# Tuning an antibody against a barstar family protein

The target is a barstar family protein from Bacteroidaceae, possibly one domain of it. The binder is an antibody Fv, with a heavy and a light variable domain.

Target sequence: MKIIILNGKEQKTPTEVYNYIYEQLNDGYLLGKNAYALWDFLTTGVERPFKIKWINTEFFAQNNPQDFELLKELFNKLVNFDIEMKLDKKFEFSSNNISD

Starting antibody: VH: DVQLQESGPSLVKPSQTLSLTCSVTGDSIKRRAWSWIRKFPGNRLEYMGYVYKGKIKFYNPSLKSRISITRDTSKNQYYLDLNSVTTEDTATYYCANRQLVYWGQGTLVTVSA VL: DIVLTQSPATLSVTPGNSVSLSCRASQSVWMLLHWYQQKSHESPRLLIKYANELVSGIPSRFRGRGRGTRFRLSINSVETEDFGMYFCQQSLSLPWTFGGGTKLEIK

Here is the predicted structure of the unmutated complex.
Amino acid sequence: MKIIILNGKEQKTPTEVYNYIYEQLNDGYLLGKNAYALWDFLTTGVERPFKIKWINTEFFAQNNPQDFELLKELFNKLVNFDIEMKLDKKFEFSSNNISD
Amino acid sequence: DVQLQESGPSLVKPSQTLSLTCSVTGDSIKRRAWSWIRKFPGNRLEYMGYVYKGKIKFYNPSLKSRISITRDTSKNQYYLDLNSVTTEDTATYYCANRQLVYWGQGTLVTVSA
Amino acid sequence: DIVLTQSPATLSVTPGNSVSLSCRASQSVWMLLHWYQQKSHESPRLLIKYANELVSGIPSRFRGRGRGTRFRLSINSVETEDFGMYFCQQSLSLPWTFGGGTKLEIK
Repeated sequence: MKIIILNGKEQKTPTEVYNYIYEQLNDGYLLGKNAYALWDFLTTGVERPFKIKWINTEFFAQNNPQDFELLKELFNKLVNFDIEMKLDKKFEFSSNNISD
Repeated sequence: DVQLQESGPSLVKPSQTLSLTCSVTGDSIKRRAWSWIRKFPGNRLEYMGYVYKGKIKFYNPSLKSRISITRDTSKNQYYLDLNSVTTEDTATYYCANRQLVYWGQGTLVTVSA
Repeated sequence: DIVLTQSPATLSVTPGNSVSLSCRASQSVWMLLHWYQQKSHESPRLLIKYANELVSGIPSRFRGRGRGTRFRLSINSVETEDFGMYFCQQSLSLPWTFGGGTKLEIK
């Protein structure tokens, strides 16, 4: 199972998040540098199973709050996408909690 | 450049199976998802489904009992089979990539007695 | 299914004038809304992806805007080659769906 660890101390901008995911997963897919192009790539351009684990999210979220919420929503929708497709092997997502 | 071309019969009788082939050049079909779309008289477009990796697929629920999408990676082709057709299946059929960026030219299939 | 409602159904315009086409989604599709042109006897041609990204090779007179449930395609200074059908398409939820289209025709 491929596991991609996003680290808020390492990927500090949305572009750095997109680039890191593409570096780990891309095998020749046409790429875009926005959340919606990432959705397109992750739904049909990546073999299952794979997991994204996001650690130290506070360091990303404090400087990119809107992008953080969008990407979390994207990853959670991707989990549901695979469930509704009834795939045997699925995408998984986890992140550390950020205190309110 | 990716190019797609539909082929198959232009006339199919009711109750038969409509079978179409999409030939793909400029990219391998192995690692991408590939779609079928149809356009009815009156300009209504319907997404029919896709195949990915041979076993991962989606079929529009409106068609799920009648539709099958398969592929042959050795020929770089993928296929549409639509069972038990009626005159309401008369449409122009398109193959396309998953993102609907690259489309075939389309092939008109008429279902008529 | 997410329903996309395009308006108007037909839009008559004199070349050189500007137009705006509407697409309304029955629920939010984020920015996963794309615009296509289809001329007679041709396959659909992608103009705008992700609501506002102009596709390479498409003239800059085309502009997309909107997010969520309300989207517009603008064509500044319509040219004779622009007449034809225009469709919006959402790619958030399967089955993907298309709008009913807007026919752009010469006035």

The site combines a helical surface (Y36, W39, D40, T43, T44 and residues from L70 to M85) with loops at D27–L30 and G45–V46. Antibody residues are marked heavy or light and numbered sequentially along each chain; unmarked residues belong to the target. All structures here are predictions, and every effect on binding is computed from them rather than measured.

## Heavy Y52→F + light V55→E

Heavy Y52, in CDR-H2, rests against T44, while light V55 has no lasting target contact. Predicted affinity increases, and this variant becomes the current lead. The phenylalanine lies against G45 and V46, which may suit a nonpolar ring. Light E55 gains no contact, but neither replacement can be credited alone.

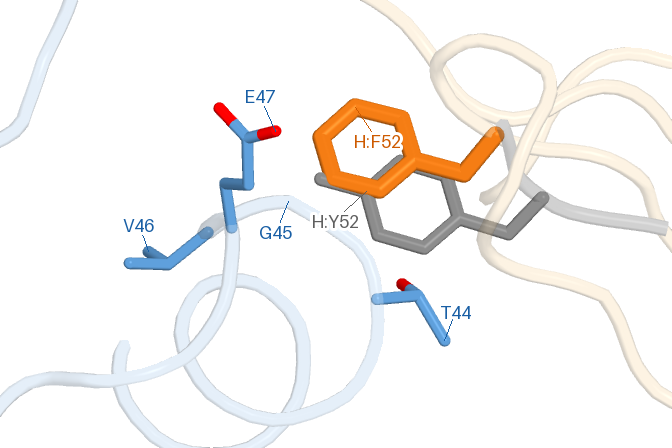
Heavy Y52→F near T44–E47, with the old side chain gray, the new one orange and target residues blue. Throughout, dashed lines are the polar contacts of just the one model drawn; the discussion ignores those that don't recur across predictions.

## Heavy F52→Y + heavy I56→W + light N52→S

Heavy F52 touches G45 and V46, heavy I56 touches E47, and light N52 makes no regular contact. The modelled interaction gets much stronger, and all three replacements are carried forward.

In a shifted pose, the restored tyrosine hydrogen-bonds to D27 and the Y29 backbone. Heavy W56 covers G45–E47 and bonds to the G45 backbone. Heavy R31 gains a backbone bond with L30, and heavy Y50 bonds to the T44 backbone, although heavy K53 loses its E47 salt bridge. Gripping both target loops together probably explains the gain.

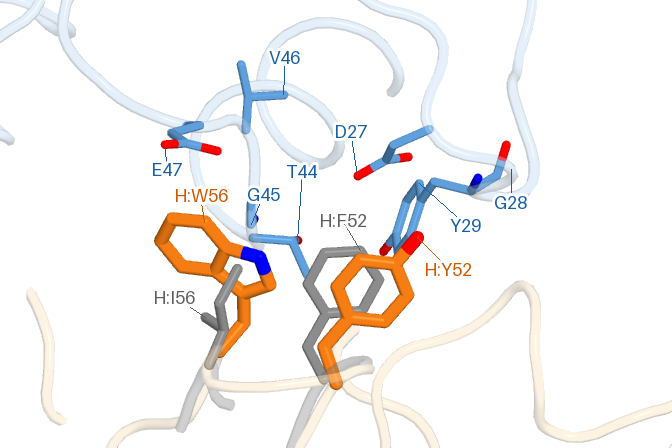
Heavy F52→Y + I56→W near D27–Y29 and T44–E47, with the old binder overlaid on the new pose.

## Heavy K53→R + light L94→W

Heavy K53 bonds to the D27 backbone, and light L94 nestles against F81 and M85. The calculation strongly disfavors this pair. The arginine turns to a salt bridge with E47, the tryptophan keeps only M85, and the L30 and T44 backbone bonds disappear. The salt bridge apparently cannot repay these losses.

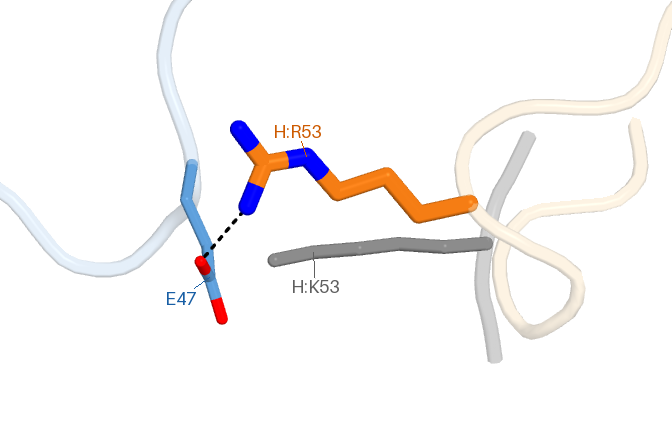
Heavy K53→R beside E47, with the old binder overlaid.

## Heavy W56→I + light W30→D

Heavy W56 holds the G45 loop. Light W30, in CDR-L1, lies across L70, E73, L74 and K77 and hydrogen-bonds to E73. Predicted affinity decreases sharply, and no reliable pose emerges. Isoleucine has no side-chain donor, and aspartate would bring negative charge near E73; either could contribute.

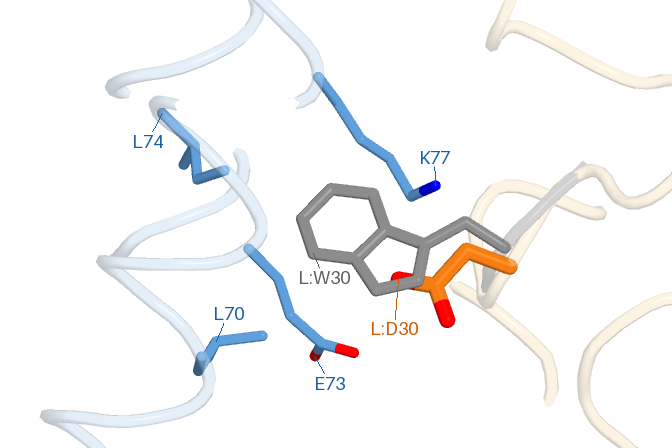
Light W30→D placed on the earlier pose, beside L70, E73, L74 and K77.

## Heavy W34→L + light M31→Q

Heavy W34 has no persistent target contact, whereas light M31 touches Y36 and L70. The variant is far inferior by the score. The glutamine bonds to Y36 but leaves L70, and the shifted pose loses the L30 and T44 backbone bonds. Heavy W34 may support the binding loops from within, which target contacts would not reveal.

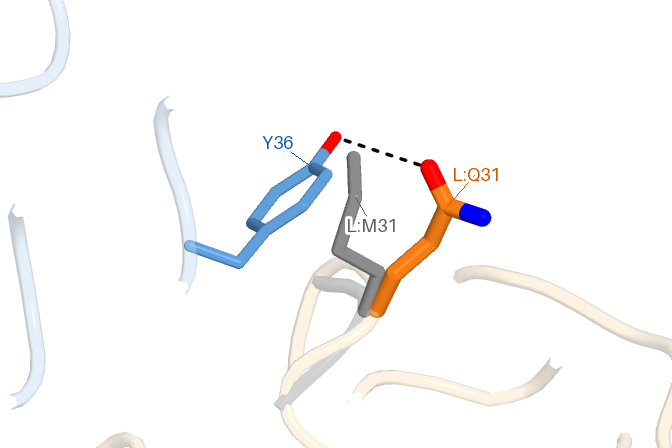
Light M31→Q beside Y36, with the old binder overlaid.

## Light W30→K + light S93→R

Light W30 covers the patch around L74, and light S93 hydrogen-bonds to E84. Together these replacements are predicted to be very harmful, leaving no trustworthy pose. Positive charges might seem suited to E73 and E84, but lysine probably cannot replace a broad ring against the leucines.

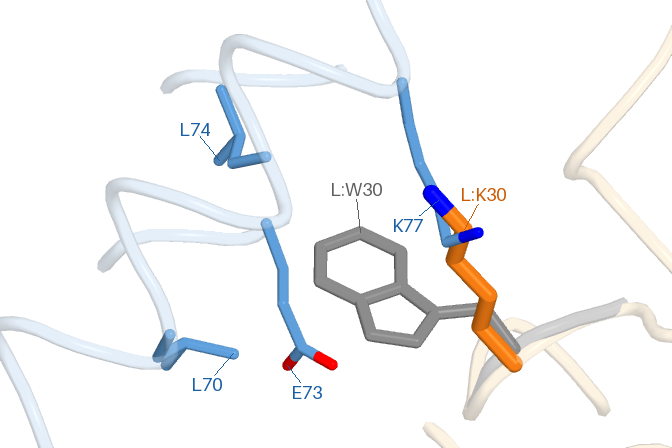
Light W30→K placed on the earlier pose, beside L70, E73, L74 and K77.

## Heavy R31→I + heavy Y52→L + light W30→Q

Heavy R31 touches G28 and L30, heavy Y52 bonds to D27 and Y29, and light W30 covers L70 and L74. The modelled interaction gets much weaker. As the pose shifts, the isoleucine disengages and the leucine moves to G45 and V46. The glutamine keeps the E73 bond but leaves the leucines, suggesting that this bond is only part of tryptophan's role.

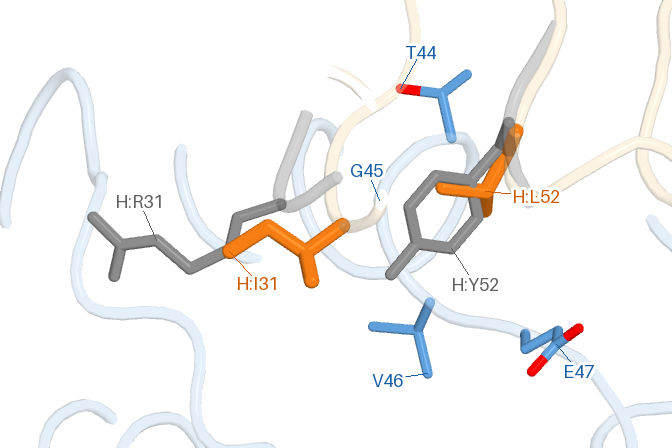
Heavy Y52→L + R31→I with T44–E47, and the old binder overlaid.

## Heavy R31→K + heavy A33→P + light L32→V

Heavy R31 pairs with the L30 backbone, heavy A33 grazes Y29 and T44, and light L32 meets W39. Predicted affinity falls steeply. The antibody docks differently, with the lysine just brushing D27, the proline skimming T44 and G45, and the valine against Y36. Proline may distort CDR-H1, and valine may be too short for W39.

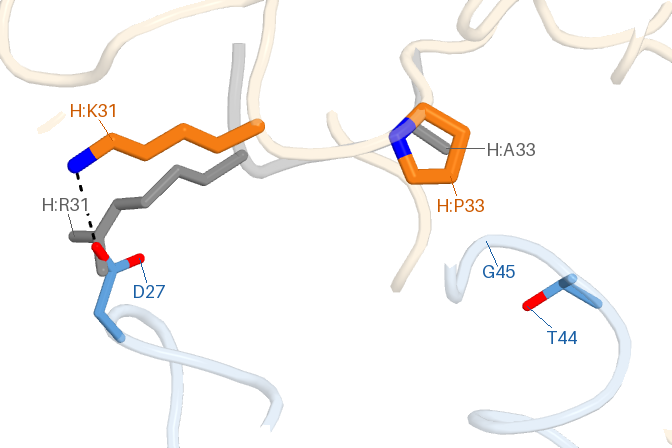
Heavy R31→K + A33→P near D27, T44 and G45, with the old binder overlaid.

## Heavy R31→G + heavy R98→N

Heavy R31 holds L30. Heavy R98, in CDR-H3, forms a salt bridge with D40 and hydrogen-bonds to T43 and T44. The calculation heavily disfavors the variant and finds no dependable pose. Asparagine lacks arginine's charge and reach, a plausible cause, though glycine may also loosen CDR-H1.

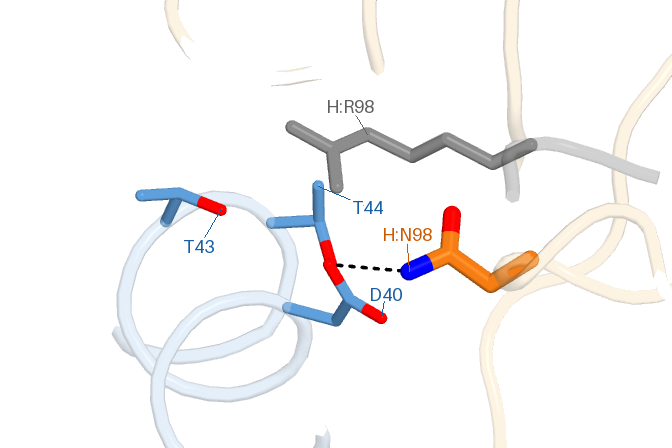
Heavy R98→N with D40, T43 and T44.

## Heavy Y52→I + light S93→L

Both old side chains use a hydroxyl: heavy Y52 at D27 and Y29, light S93 at E84. By the score, the result is greatly inferior. The isoleucine only grazes T44, the leucine only brushes F81 and E84, and heavy R31 releases L30. Nonpolar replacements seem unable to make up for the lost bonds.

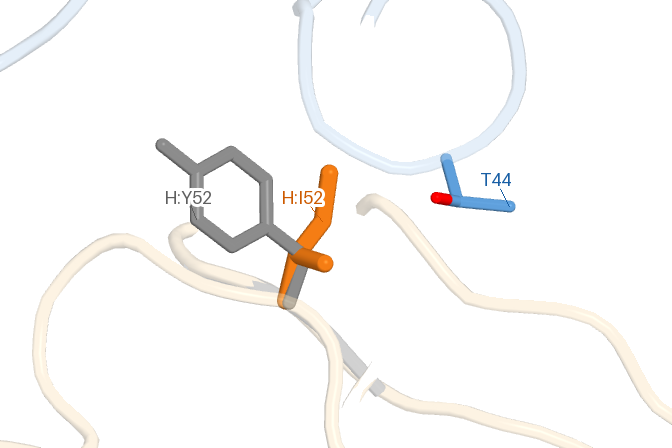
Heavy Y52→I beside T44, with the old binder overlaid.

## Heavy K55→Y + heavy W56→H + light S93→G

Heavy K55 skims E47, heavy W56 bonds to G45, and light S93 bonds to E84. The modelled interaction weakens greatly. The pose shifts, the tyrosine and glycine find no stable partners, and the histidine makes only glancing contacts. Histidine can donate a hydrogen bond, but its geometry may not suit G45 here.

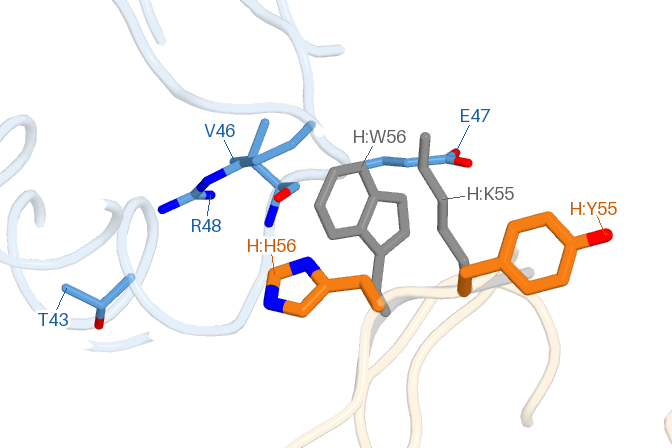
Heavy W56→H + K55→Y near T43 and V46–R48, with the old binder overlaid.

## Heavy W56→I + light E55→V

Both positions return to their starting residues, removing heavy W56 from the G45 loop and a glutamate, light E55, that has no regular target partner. Predicted affinity drops substantially. Neither new residue holds the target, and the shifted pose loses the L30 and T44 backbone bonds. The missing G45 bond is the likelier cause, though an indirect role for the glutamate remains possible.

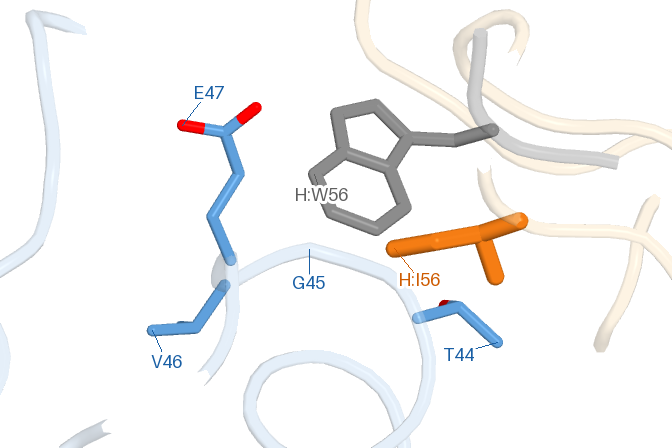
Heavy W56→I with T44–E47.

## Heavy K53→Y + heavy W56→Y + light M31→P

Heavy K53 holds D27, heavy W56 holds G45, and light M31 touches Y36 and L70. This combination is predicted to be severely harmful. In a different pose, heavy Y53 meets R48, heavy Y56 moves to F81, D82, M85 and L87, and the proline keeps only Y36. An aromatic ring alone does not appear to secure the G45 loop.

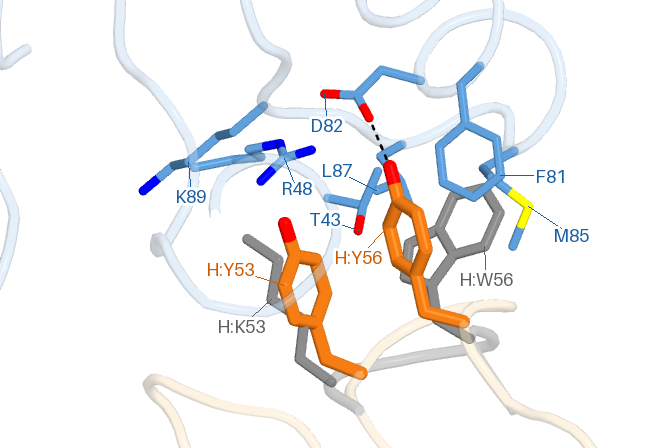
Heavy W56→Y + K53→Y near R48, F81, D82, M85 and L87, with the old binder overlaid.

## Light E53→F + light S93→Y

Light E53 leans on Y36, and light S93 bonds to E84. Predicted affinity decreases, though less severely than in the preceding variant. The phenylalanine keeps Y36, while the tyrosine lies against F81 and E84 without the bond. Light L94 loses F81 and heavy R98 loses its T43 bonds, perhaps because the added bulk nudges the interface.

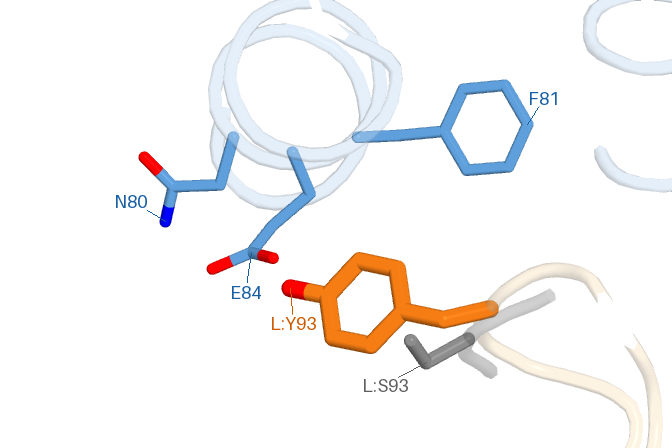
Light S93→Y beside N80, F81 and E84.

## Heavy Y52→F + heavy K55→G + light S93→K

Heavy Y52 bonds to D27 and Y29, heavy K55 brushes E47, and light S93 bonds to E84. The variant scores as far inferior. The pose shifts, the phenylalanine moves to G45–E47, and the glycine sits free. The lysine only grazes E84, so opposite charge does not guarantee a salt bridge. The lost hydroxyl bonds probably matter.

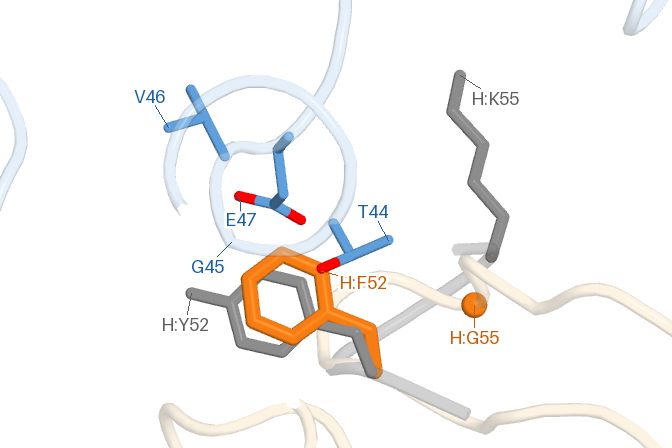
Heavy Y52→F + K55→G near T44–E47, with the old binder overlaid.

## Heavy Y52→F + heavy W56→F

Heavy Y52 and W56 each hydrogen-bond to a target loop. The modelled interaction becomes far weaker. The phenylalanines touch G45 and E47 respectively, and heavy Y50 loses its T44 bond. Both positions stay aromatic, which points to the missing polar groups.

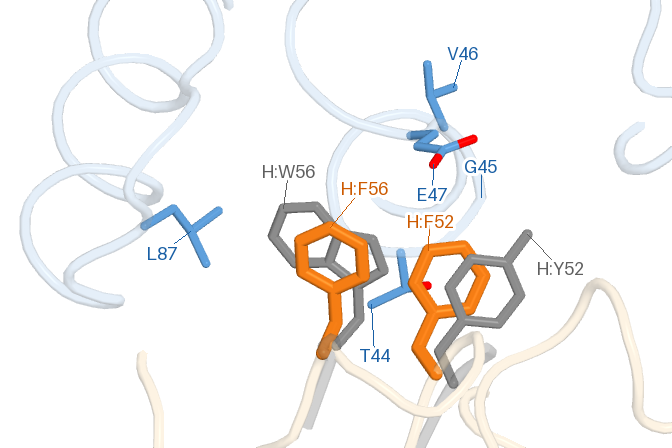
Heavy Y52→F + W56→F near T44–E47 and L87, with the old binder overlaid.

## Heavy Y52→F + light P95→G

Heavy Y52 grips D27 and Y29; light P95 makes no sustained target contact. The calculation disfavors this pair by a wide margin. The phenylalanine touches only G45, and heavy R31 and K53 lose their bonds to the D27–L30 loop. Glycine may loosen CDR-L3, but context probably matters too: phenylalanine was acceptable in the first variant, before the tyrosine had found D27 and Y29.

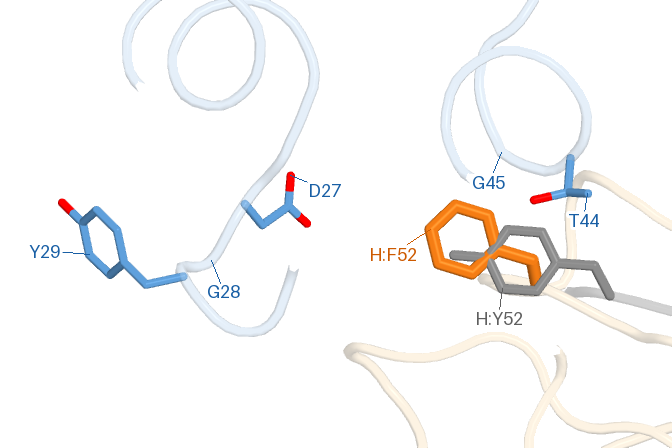
Heavy Y52→F with D27–Y29, T44 and G45.

## Heavy W56→Q + light Y50→I

Heavy W56 covers G45–E47 and bonds to the G45 backbone, while light Y50 rests against Y36. Predicted affinity increases, making this variant the current lead. The glutamine keeps the G45 bond, suggesting that a well-placed donor matters more than a large ring. The isoleucine retains Y36, and heavy Q99 trades its Y29 and D40 bonds for bonds to Y36. The smaller isoleucine may make room for this, though the two replacements cannot be separated.

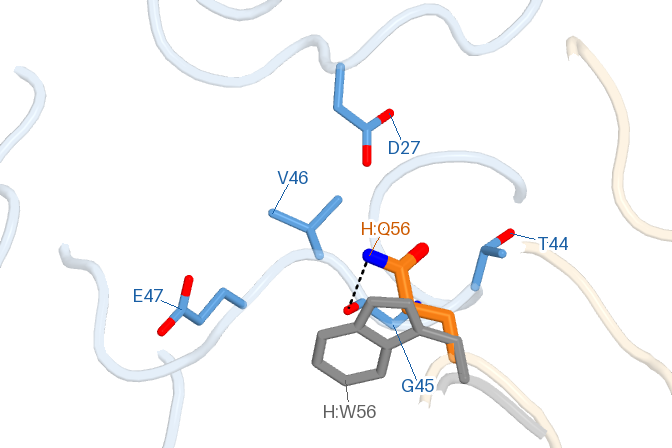
Heavy W56→Q with D27 and T44–E47.

## The resulting antibody

The best design overall is this last variant: VH: DVQLQESGPSLVKPSQTLSLTCSVTGDSIKRRAWSWIRKFPGNRLEYMGYVYKGKQKFYNPSLKSRISITRDTSKNQYYLDLNSVTTEDTATYYCANRQLVYWGQGTLVTVSA VL: DIVLTQSPATLSVTPGNSVSLSCRASQSVWMLLHWYQQKSHESPRLLIKIASELESGIPSRFRGRGRGTRFRLSINSVETEDFGMYFCQQSLSLPWTFGGGTKLEIK

It differs from the start by heavy I56→Q + light Y50→I + light N52→S + light V55→E. It is far superior by the score, and its interface is predicted with confidence.

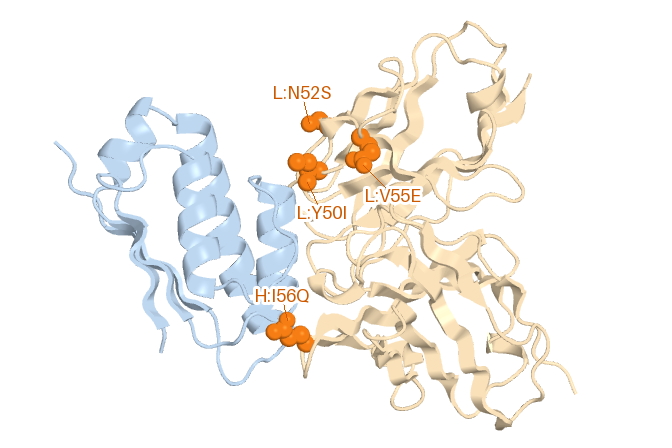
The final complex, with the target pale blue, the binder pale orange and side chains that differ from the start as orange spheres.

## What this target wants

Because replacements came in groups, each position's role is an inference. The predictions favor a heavy chain that hydrogen-bonds to both target loops: tyrosine at heavy 52 for D27 and Y29, and a well-placed donor, glutamine or tryptophan, at heavy 56 for the G45 backbone. Heavy R31, K53 and Y50 support these at L30, D27 and T44. Heavy R98 supplies a long, positive side chain for D40, T43 and T44.

On the helices, the predictions favor mostly nonpolar cover: light W30 across L70 and L74, light M31 at L70, light L32 at W39, light I50 at Y36, and light L94 at F81 and M85. A small hydroxyl, light S93, suits E84.

They disfavor removing the polar groups at heavy 52 and 56 once both loops are engaged, replacing light W30 with a polar or charged residue, and trading established hydrogen bonds for bulk or charge. Prolines and glycines in the binding loops also call for caution, since every variant that introduced one has lower predicted affinity.